Designing an antibody Fv against an HTH-type transcriptional regulator

An arginine reaches out from a helix of our target, an HTH-type transcriptional regulator, and meets the heavy chain of an antibody Fv. Nearby lie a proline flanked by serines, a leucine and histidine, and another arginine in a loop. Everything we will see, structures and binding changes alike, is computed rather than measured.

Here is the target: MIDKDIFRKRFDKAIAESGLSQREIARRLGVSPSTITGWLHGRTNVATDQITQISEVLHKDPAWFFTSDSKNDDVIKKLSDNQLTLAMSVDPDITDEQLQQAINYVRFMKEQEDRKNDTNGKN

And here is our starting Fv: VH: QVQLVESGGGVVQPGRSLRLSCAASGFTFSNYFMHWVRQAPGKGLEWVAIIERGGNTKYYADSVKGRFTISRDNSKNTLHLQMNSLRAEDTAIYYCAREAQIDGSLLDTDAMDVWGQGTTVTVSS VL: QSVLTQPPSVSEAPRQRVTISCSGSSSNIGKSDVNWYQQFPGKAPKLLIYYNDERPSGVSDRFSGSKSGTSASLAISGLQSEDEAYYYCAAYDVSTPSIVFGGGTKLTVL

In silico complex, binder last:
């Protein structure tokens, strides 16, 4: 009941990530397609016992639907900031081959750092 | 304006086939789920089938499963119903219908807001 | 025959109010929103009410819908001769699953 808007946003995201149509989700949940529309539009509230079924159909933990978008946004933003920084460092004339080499170099640097941390931590 | 026009109805013997078509105009056909609904003479409405906007997902009433196939061609704005192994109880006016969406969103409903005028199928010996 | 039960006919005088009932079950009206269609003789159905009580653009506010439990009702106020038609309720049935209709109600304005 708290965070009704959070559930609607998470539910919409889970539907998109599932690759299932709204009608197929309705069929699996044993509800009408218009019931799902009502939940997404904010016309009706989802019942607590239905959240378990929704979680199973959409392959999410029940708690995921009430996790703040800011937590997920922070993770995505953190990765996006690093990716944005790397992209801003690249010459706009870069070829696809040069881009792939840069990606491989970044992966190599990460592997070297991981080896270094493993060696230091084991002793 | 928004319009649906059915065609392909006729008189056929039991066990034969017919293919119905529905031409859509005045809206973005590929954005909408589409239905077939039939009405036997002097009777009420009976839902037949639905096809989702991409054309890959289809559902049928139990009375027509295995005999009818719904399909669509989004490049030609047409909906089809292939009716095989026709029976006397399939005699009806067949309507194509568009599923309503909420206020310009892609939020689908189970209501049908635009209907064609229907095409008549008569299955008799 | 029809999964949803409607009276076969109702009649009422001009300018009066009439209600048309629609009775279903826990697998359809009890779990789903009710839609109503108007059909004139020889014409295609027209969506009149969706989501139990919402009116599409262009539908007069003389038409209203309601739902309680496993039953629904369409009300028409200020009856006019042009309201003479068949009226069908419809709902999704989760058990089949499919859209199910009432048998239709013929409205006569006397």
């Amino acid at each position: 009941m708290i965070d009704k808007d959070i559930f609607r946003k998470r539910f919409d995201k889970a539907i998109a990530e599932s690759g299932l149509s709204q009608r197929e989700i309705a069929r699996r949940l044993g509800v009408s397609p218009s019931t799902i529309t009502g939940w997404l539009h904010g016309r009706t509230n989802v019942a607590t016992d239905q959240i378990t079924q929704i979680s199973e159909v959409l392959h999410k933990d029940p708690a995921w639907f009430f996790t703040s978008d800011s937590k997920n946004d922070d993770v995505i933003k953190k990765l996006s900031d690093n990716q944005l920084t790397l992209a801003m460092s690249v010459d706009p004339d870069i070829t696809d081959e040069q881009l792939q080499q840069a990606i491989n170099y970044v992966r190599f640097m990460k592997e070297q750092e991981d080896r270094k941390n493993d060696t230091n931590g084991k002793n | 304006q928004v319009q649906l026009v059915e065609s392909g109805g006729g008189v056929v013997q039991p066990g034969r086939s017919l293919r119905l078509s529905c031409a859509a105009s005045g809206f973005t056909f590929s954005n909408y789920f589409m239905h077939w609904v039939r009405q036997a003479p002097g009777k009420g409405l009976e839902w037949v089938a639905i096809i989702e906007r991409g054309g890959n997902t289809k559902y049928y009433a139990d009375s027509v499963k295995g005999r009818f196939t719904i399909s669509r061609d989004n490049s030609k704005n047409t909906l089809h119903l292939q009716m095989n192994s026709l029976r006397a109880e399939d005699t009806a006016i067949y309507y194509c219908a568009r599923e309503a969406q909420i206020d310009g969103s892609l939020l689908d409903t189970d209501a049908m807001d635009v209907w064609g005028q229907g095409t008549t199928v008569t299955v008799s010996s | 025959q029809s999964v949803l039960t409607q009276p076969p006919s109702v009649s009422e005088a001009p300018r009066q109010r009439v209600t048309i009932s629609c009775s279903g079950s826990s697998s359809n009206i009890g779990k789903s929103d009710v839609n109503w269609y108007q059909q004139f003789p020889g014409k295609a159905p027209k969506l009149l009410i969706y989501y139990n009580d919402e009116r599409p653009s262009g539908v007069s506010d003389r038409f209203s819908g309601s739902k309680s439990g496993t039953s629904a009702s369409l009300a028409i106020s200020g009856l006019q001769s042009e309201d003479e038609a068949y009226y069908y309720c419809a709902a999704y049935d989760v058990s089949t699953p499919s859209i199910v209709f009432g048998g239709g109600t013929k409205l006569t304005v006397l």

Numbering runs sequentially along each chain. Antibody residues are labelled heavy or light, and unlabelled ones, like that helix arginine, R23, belong to the target. Each variant is compared with its parent, the best design so far.

With heavy E52P and light K31N, predicted binding comes out far weaker than the parent's. Heavy E52 hydrogen-bonds to S21 in the parent, while light K31 grazes G30, S32 and T35. Proline cannot make that bond and may distort the loop, but the variant has no reliable pose to check.

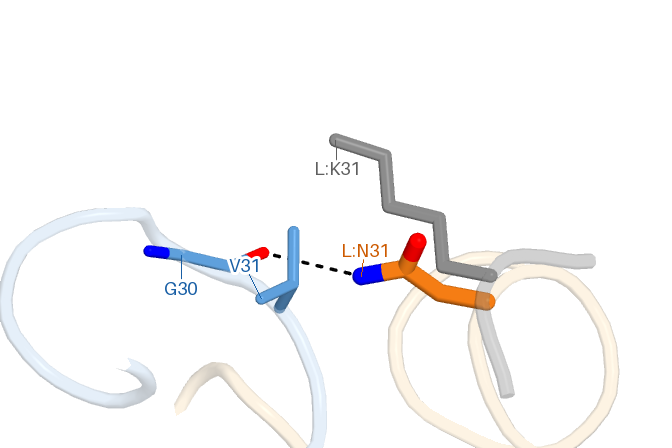
Light K31N near target G30 and V31, with the old side chain gray, the new one orange and the target blue. These views use one predicted model apiece and draw its polar contacts as dashes; some don't hold up in repeat predictions, and the text doesn't count them.

Heavy E99Q with light E54W is expected to weaken binding. The two glutamates form salt bridges with R23 and R43, respectively. Neutral replacements presumably forfeit both, though the new pose is uncertain.

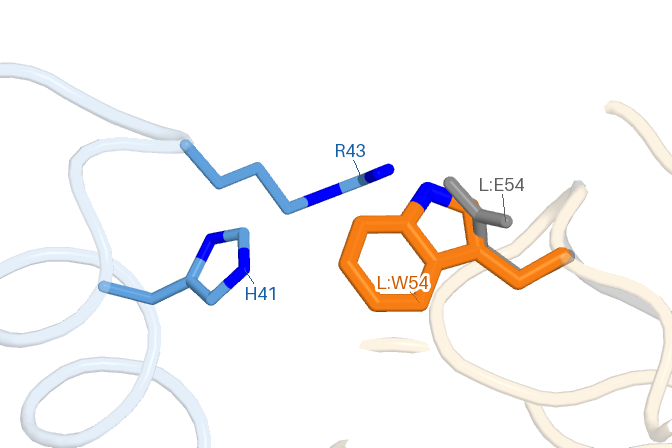
Light E54W near target H41 and R43.

Versus the parent, heavy E99Q with heavy D110Y binds far worse in the prediction. The charge facing R23 goes again, and a bulky ring replaces the aspartate that hydrogen-bonds to S34. No dependable pose emerges.

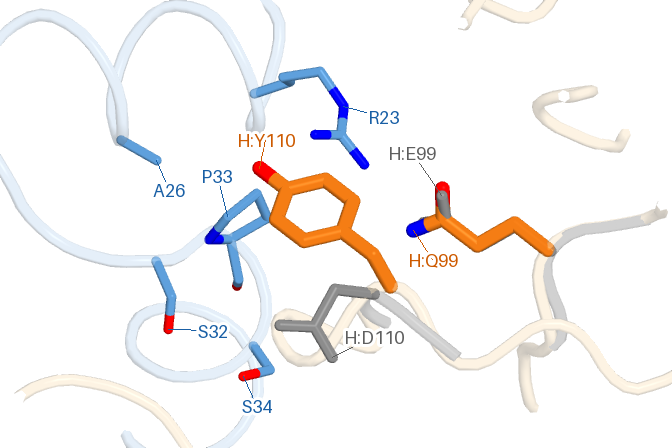
Heavy D110Y and E99Q laid onto the parent's pose, near target R23, S32, P33 and S34.

The predicted effect of heavy F33E, D108E and T109S is stronger binding. Heavy F33 only brushes R23, whereas glutamate forms a salt bridge with it. Heavy E108, a carbon longer than aspartate, reaches R23 too and packs against Q22 and P33. Heavy S109 makes little contact. Surrounding the arginine with acids plausibly explains the gain, and this trio becomes our parent.

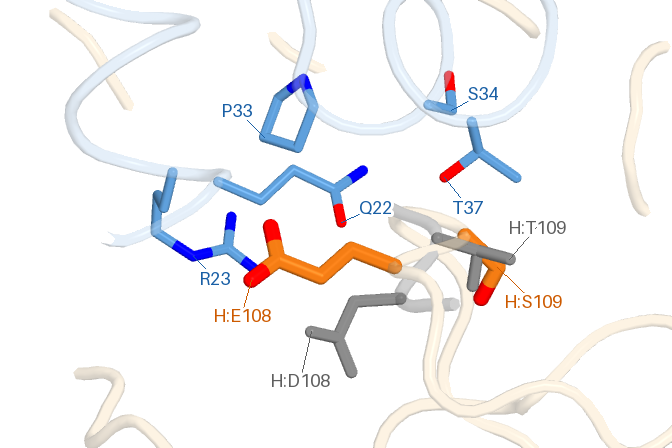
Heavy D108E and T109S near target Q22, R23, P33, S34 and T37.

The modelled grip loosens with heavy I50L, heavy D103E and light Y92D. Heavy L50 still rests against R23, and heavy E103 loses only a glancing touch on H41. Light Y92 covers S32 and P33, but aspartate reaches just S32, so the missing ring may be the cost.

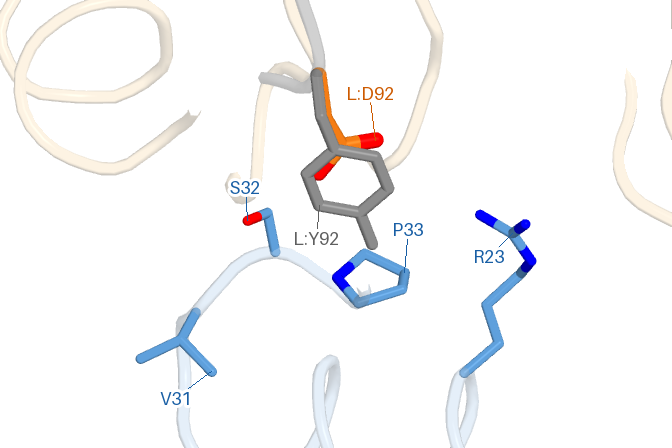
Light Y92D near target R23, V31, S32 and P33.

With heavy E52Q, heavy Y59R and light Y51F, computed binding comes out weaker. Heavy Q52 loses the hydrogen bond to S21. Heavy R59 gives up tyrosine's packing on R23 and bond to E24, and puts a positive charge near R27, a likely repulsion. Light F51 keeps its contact with R43 and adds S34 and T37.

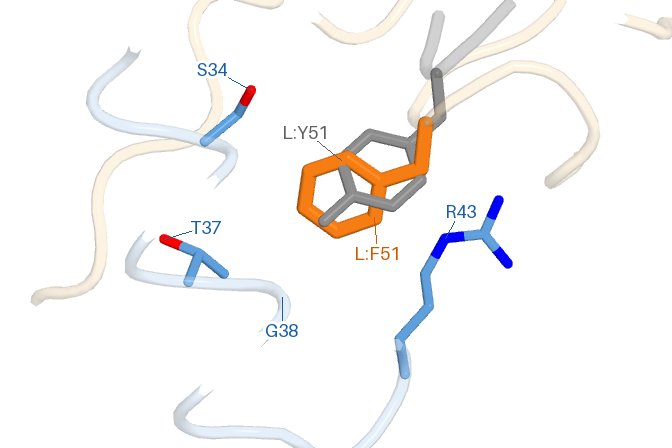
Light Y51F near target S34, T37, G38 and R43.

Heavy E52W, heavy E108D and light S32L are expected to weaken binding greatly. Tryptophan replaces a partner of S21, the shorter aspartate may fall short of R23, and leucine adds bulk beside target S32. Without a trustworthy pose, we cannot apportion the loss.

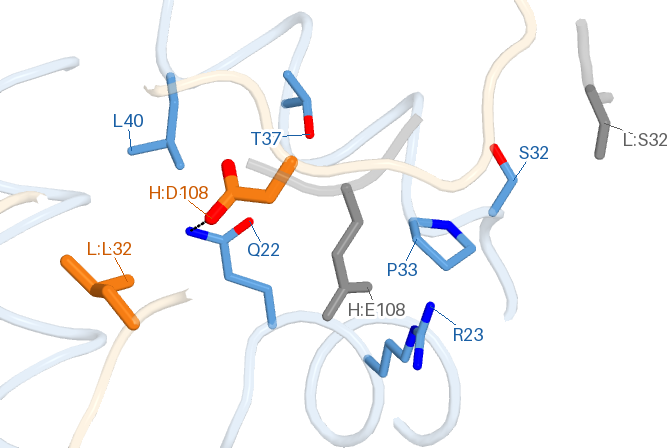
Heavy E108D and light S32L near target Q22, R23, S32, P33 and T37.

Against the parent, heavy I102L with light Y92R is predicted to bind far worse. Heavy I102 hardly meets H41, so suspicion falls on trading the ring over S32 and P33 for a positive charge near R23. Here too the pose is unresolved.

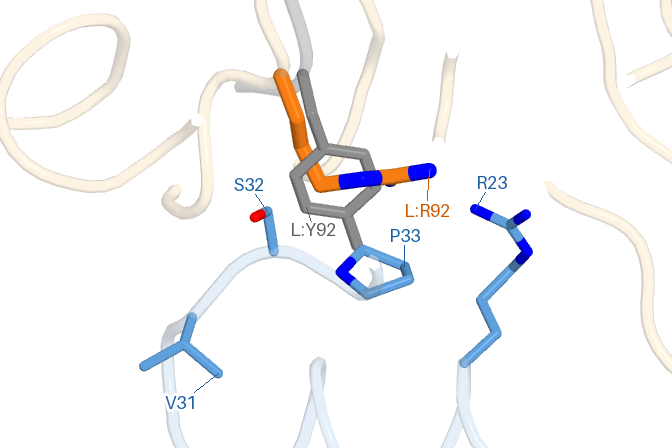
Light Y92R near target R23, V31, S32 and P33.

The expected effect of heavy T57I, L107I and S109T is weaker binding. Heavy 57 and 109 remain marginal contacts. Heavy L107 lies against T37, L40 and H41, while isoleucine, branching closer to the backbone, misses L40. Poorer filling of this patch may contribute.

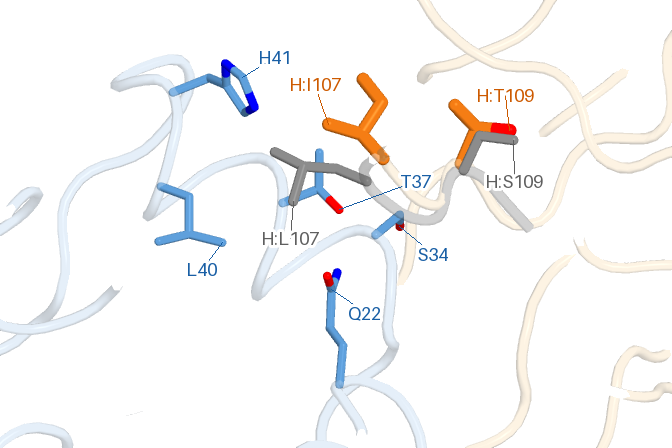
Heavy L107I and S109T near target S34, T37, L40 and H41.

The predicted grip neither tightens nor loosens with heavy Y59F, light Y51F and light P97G. Both phenylalanines keep their packing, heavy F59 on R23 and light F51 on R43. The hydroxyl's bond to E24 disappears, as does the proline's contact with R27, at no apparent net cost. We keep the parent.

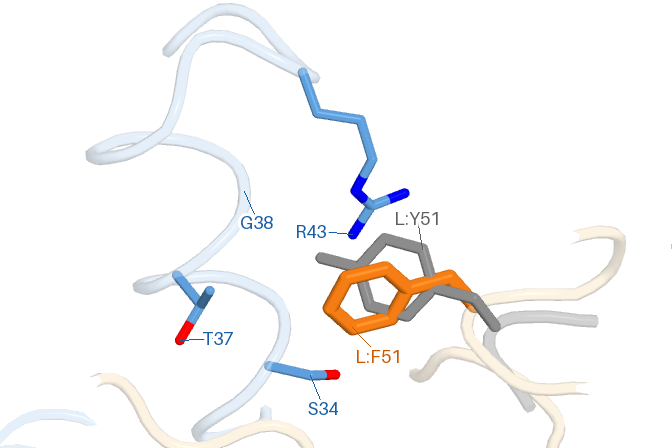
Light Y51F near target S34, T37, G38 and R43.

With heavy T57E and light P97F, modelled binding comes out stronger. Heavy T57 only skims S21, but glutamate hydrogen-bonds to it, taking over from heavy E52 despite the nearby negative charge of E24. Light F97 replaces proline against R27, offering an aromatic face that suits arginine. Heavy D110 loses a salt bridge to R23 but gains a bond to S32. Either substitution could be responsible, and both go forward.

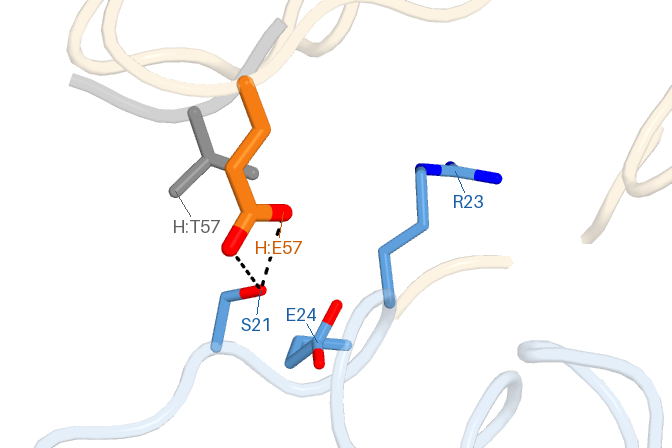
Heavy T57E near target S21, R23 and E24.

Heavy E108R, S109R and D110Y are expected to weaken binding sharply. In the parent, heavy E108 pairs with R23, heavy S109 grazes S34, and heavy D110 bonds to S32 and S34. Swapping in two arginines and a ring probably brings repulsion and crowding, although no pose is credible.

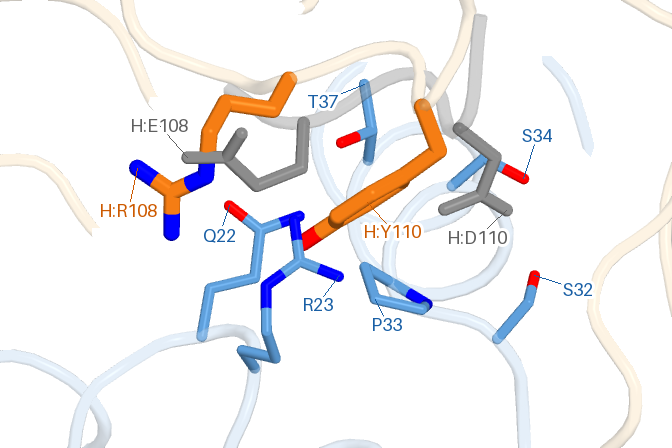
Heavy E108R and D110Y laid onto the parent's pose, near target Q22, R23, S32, P33 and S34.

Versus the parent, heavy L107F, light D33E and light Y51A are computed to bind worse. Heavy F107 retains T37, L40 and H41, and light E33 keeps aspartate's links to S34 and R43. Light A51, however, can scarcely reach R43. Since phenylalanine preserves that packing, the ring seems to be what matters there.

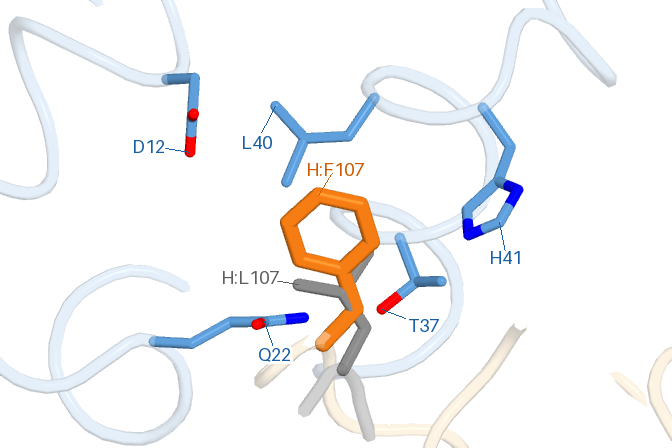
Heavy L107F near target Q22, T37, L40 and H41.

The predicted effect of heavy I102Q and light Y92K is much weaker binding. Heavy Q102 makes closer contact with H41. Light K92 still lies on S32 and P33, but brings its positive charge near R23, and heavy D110 loses its bond to S32. Repulsion would fit the earlier arginine result too.

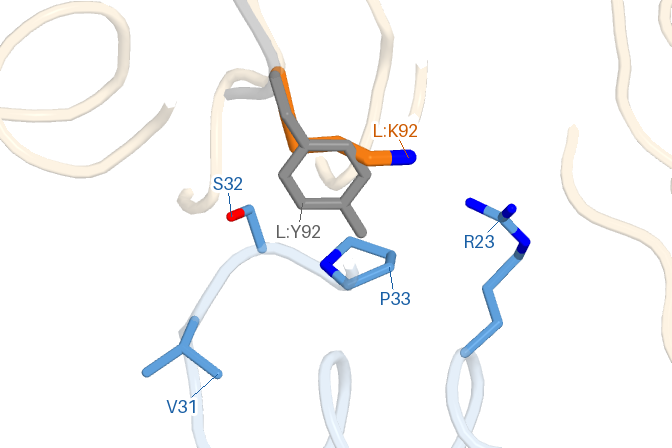
Light Y92K near target R23, V31, S32 and P33.

The computed grip loosens greatly with heavy E108K, heavy D110L and light D33S. Heavy K108 still packs against Q22 and P33 but cannot pair with R23. Heavy L110 touches P33 and S34 without aspartate's hydrogen bonds. Light S33 holds S34 but drops the salt bridge to R43. Removing three acids apparently suits this basic site poorly.

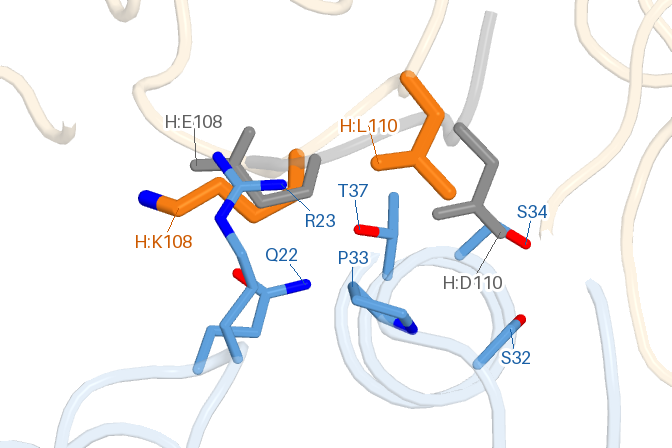
Heavy E108K and D110L near target Q22, R23, S32, P33 and S34.

With heavy D110M and light F97Y, predicted binding comes out far weaker. Light Y97 packs on R27 as phenylalanine does. Heavy M110 exchanges the bonds to S32 and S34 for contact with P33, and heavy E99 loses its salt bridge to R23. The aspartate is the likelier loss, as every variant replacing it fares badly.

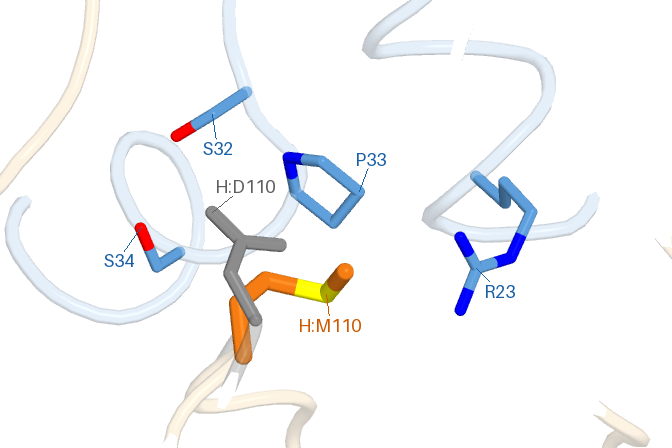
Heavy D110M near target R23, S32, P33 and S34.

Heavy T28S, E52G and L106D are expected to improve binding. None of these positions steadily touches the target, before or after, so direct contacts do not explain it. Heavy E57 now packs on R23 and bonds to the E24 backbone, while heavy E108 loses its salt bridge. Perhaps heavy E52, no longer holding S21, is now dispensable, and glycine makes room. All three are kept.

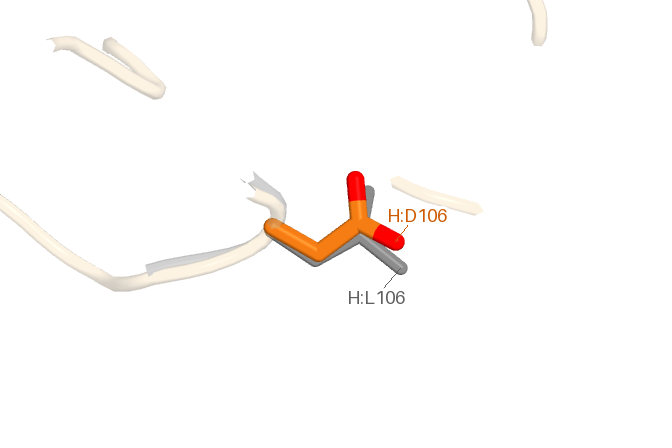
Heavy L106D, with no target residue close enough to be drawn.

That gives our best design, with a confidently modelled interface and predicted binding far stronger than at the start. It carries heavy T28S, F33E, E52G, T57E, L106D, D108E and T109S, plus light P97F.

Here is its sequence: VH: QVQLVESGGGVVQPGRSLRLSCAASGFSFSNYEMHWVRQAPGKGLEWVAIIGRGGNEKYYADSVKGRFTISRDNSKNTLHLQMNSLRAEDTAIYYCAREAQIDGSDLESDAMDVWGQGTTVTVSS VL: QSVLTQPPSVSEAPRQRVTISCSGSSSNIGKSDVNWYQQFPGKAPKLLIYYNDERPSGVSDRFSGSKSGTSASLAISGLQSEDEAYYYCAAYDVSTFSIVFGGGTKLTVL

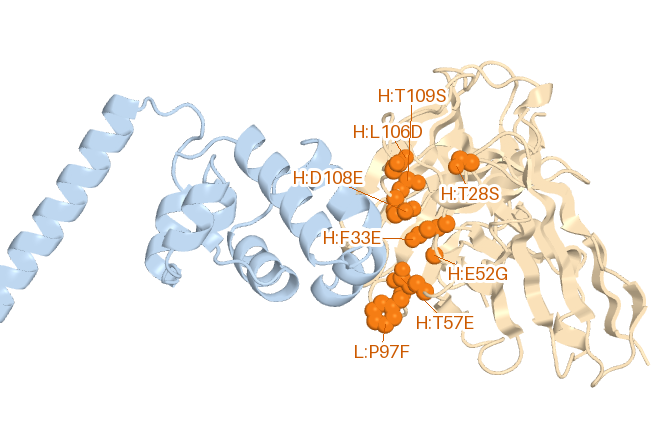
The final complex, with the target pale blue, the binder pale orange and side chains that differ from the start as orange spheres.

So what does this target want? Remembering that substitutions always come in groups here, the predictions favor acids around R23, with heavy E33 and E99 forming salt bridges, heavy E108 alongside at Q22, and heavy I50 and Y59 packing against the arginine. They favor hydrogen-bonding partners for the serines: heavy E57 for S21, heavy D110 for S32 and S34, and light D33 for S34. They also favor leucine at heavy 107 over T37, L40 and H41, and aromatic rings at light 92 over P33, light 51 against R43 and light 97 against R27. They disfavor positive charges near R23 or R27, bulky or greasy replacements for heavy D110, and stripping the rings from light 51 or 92.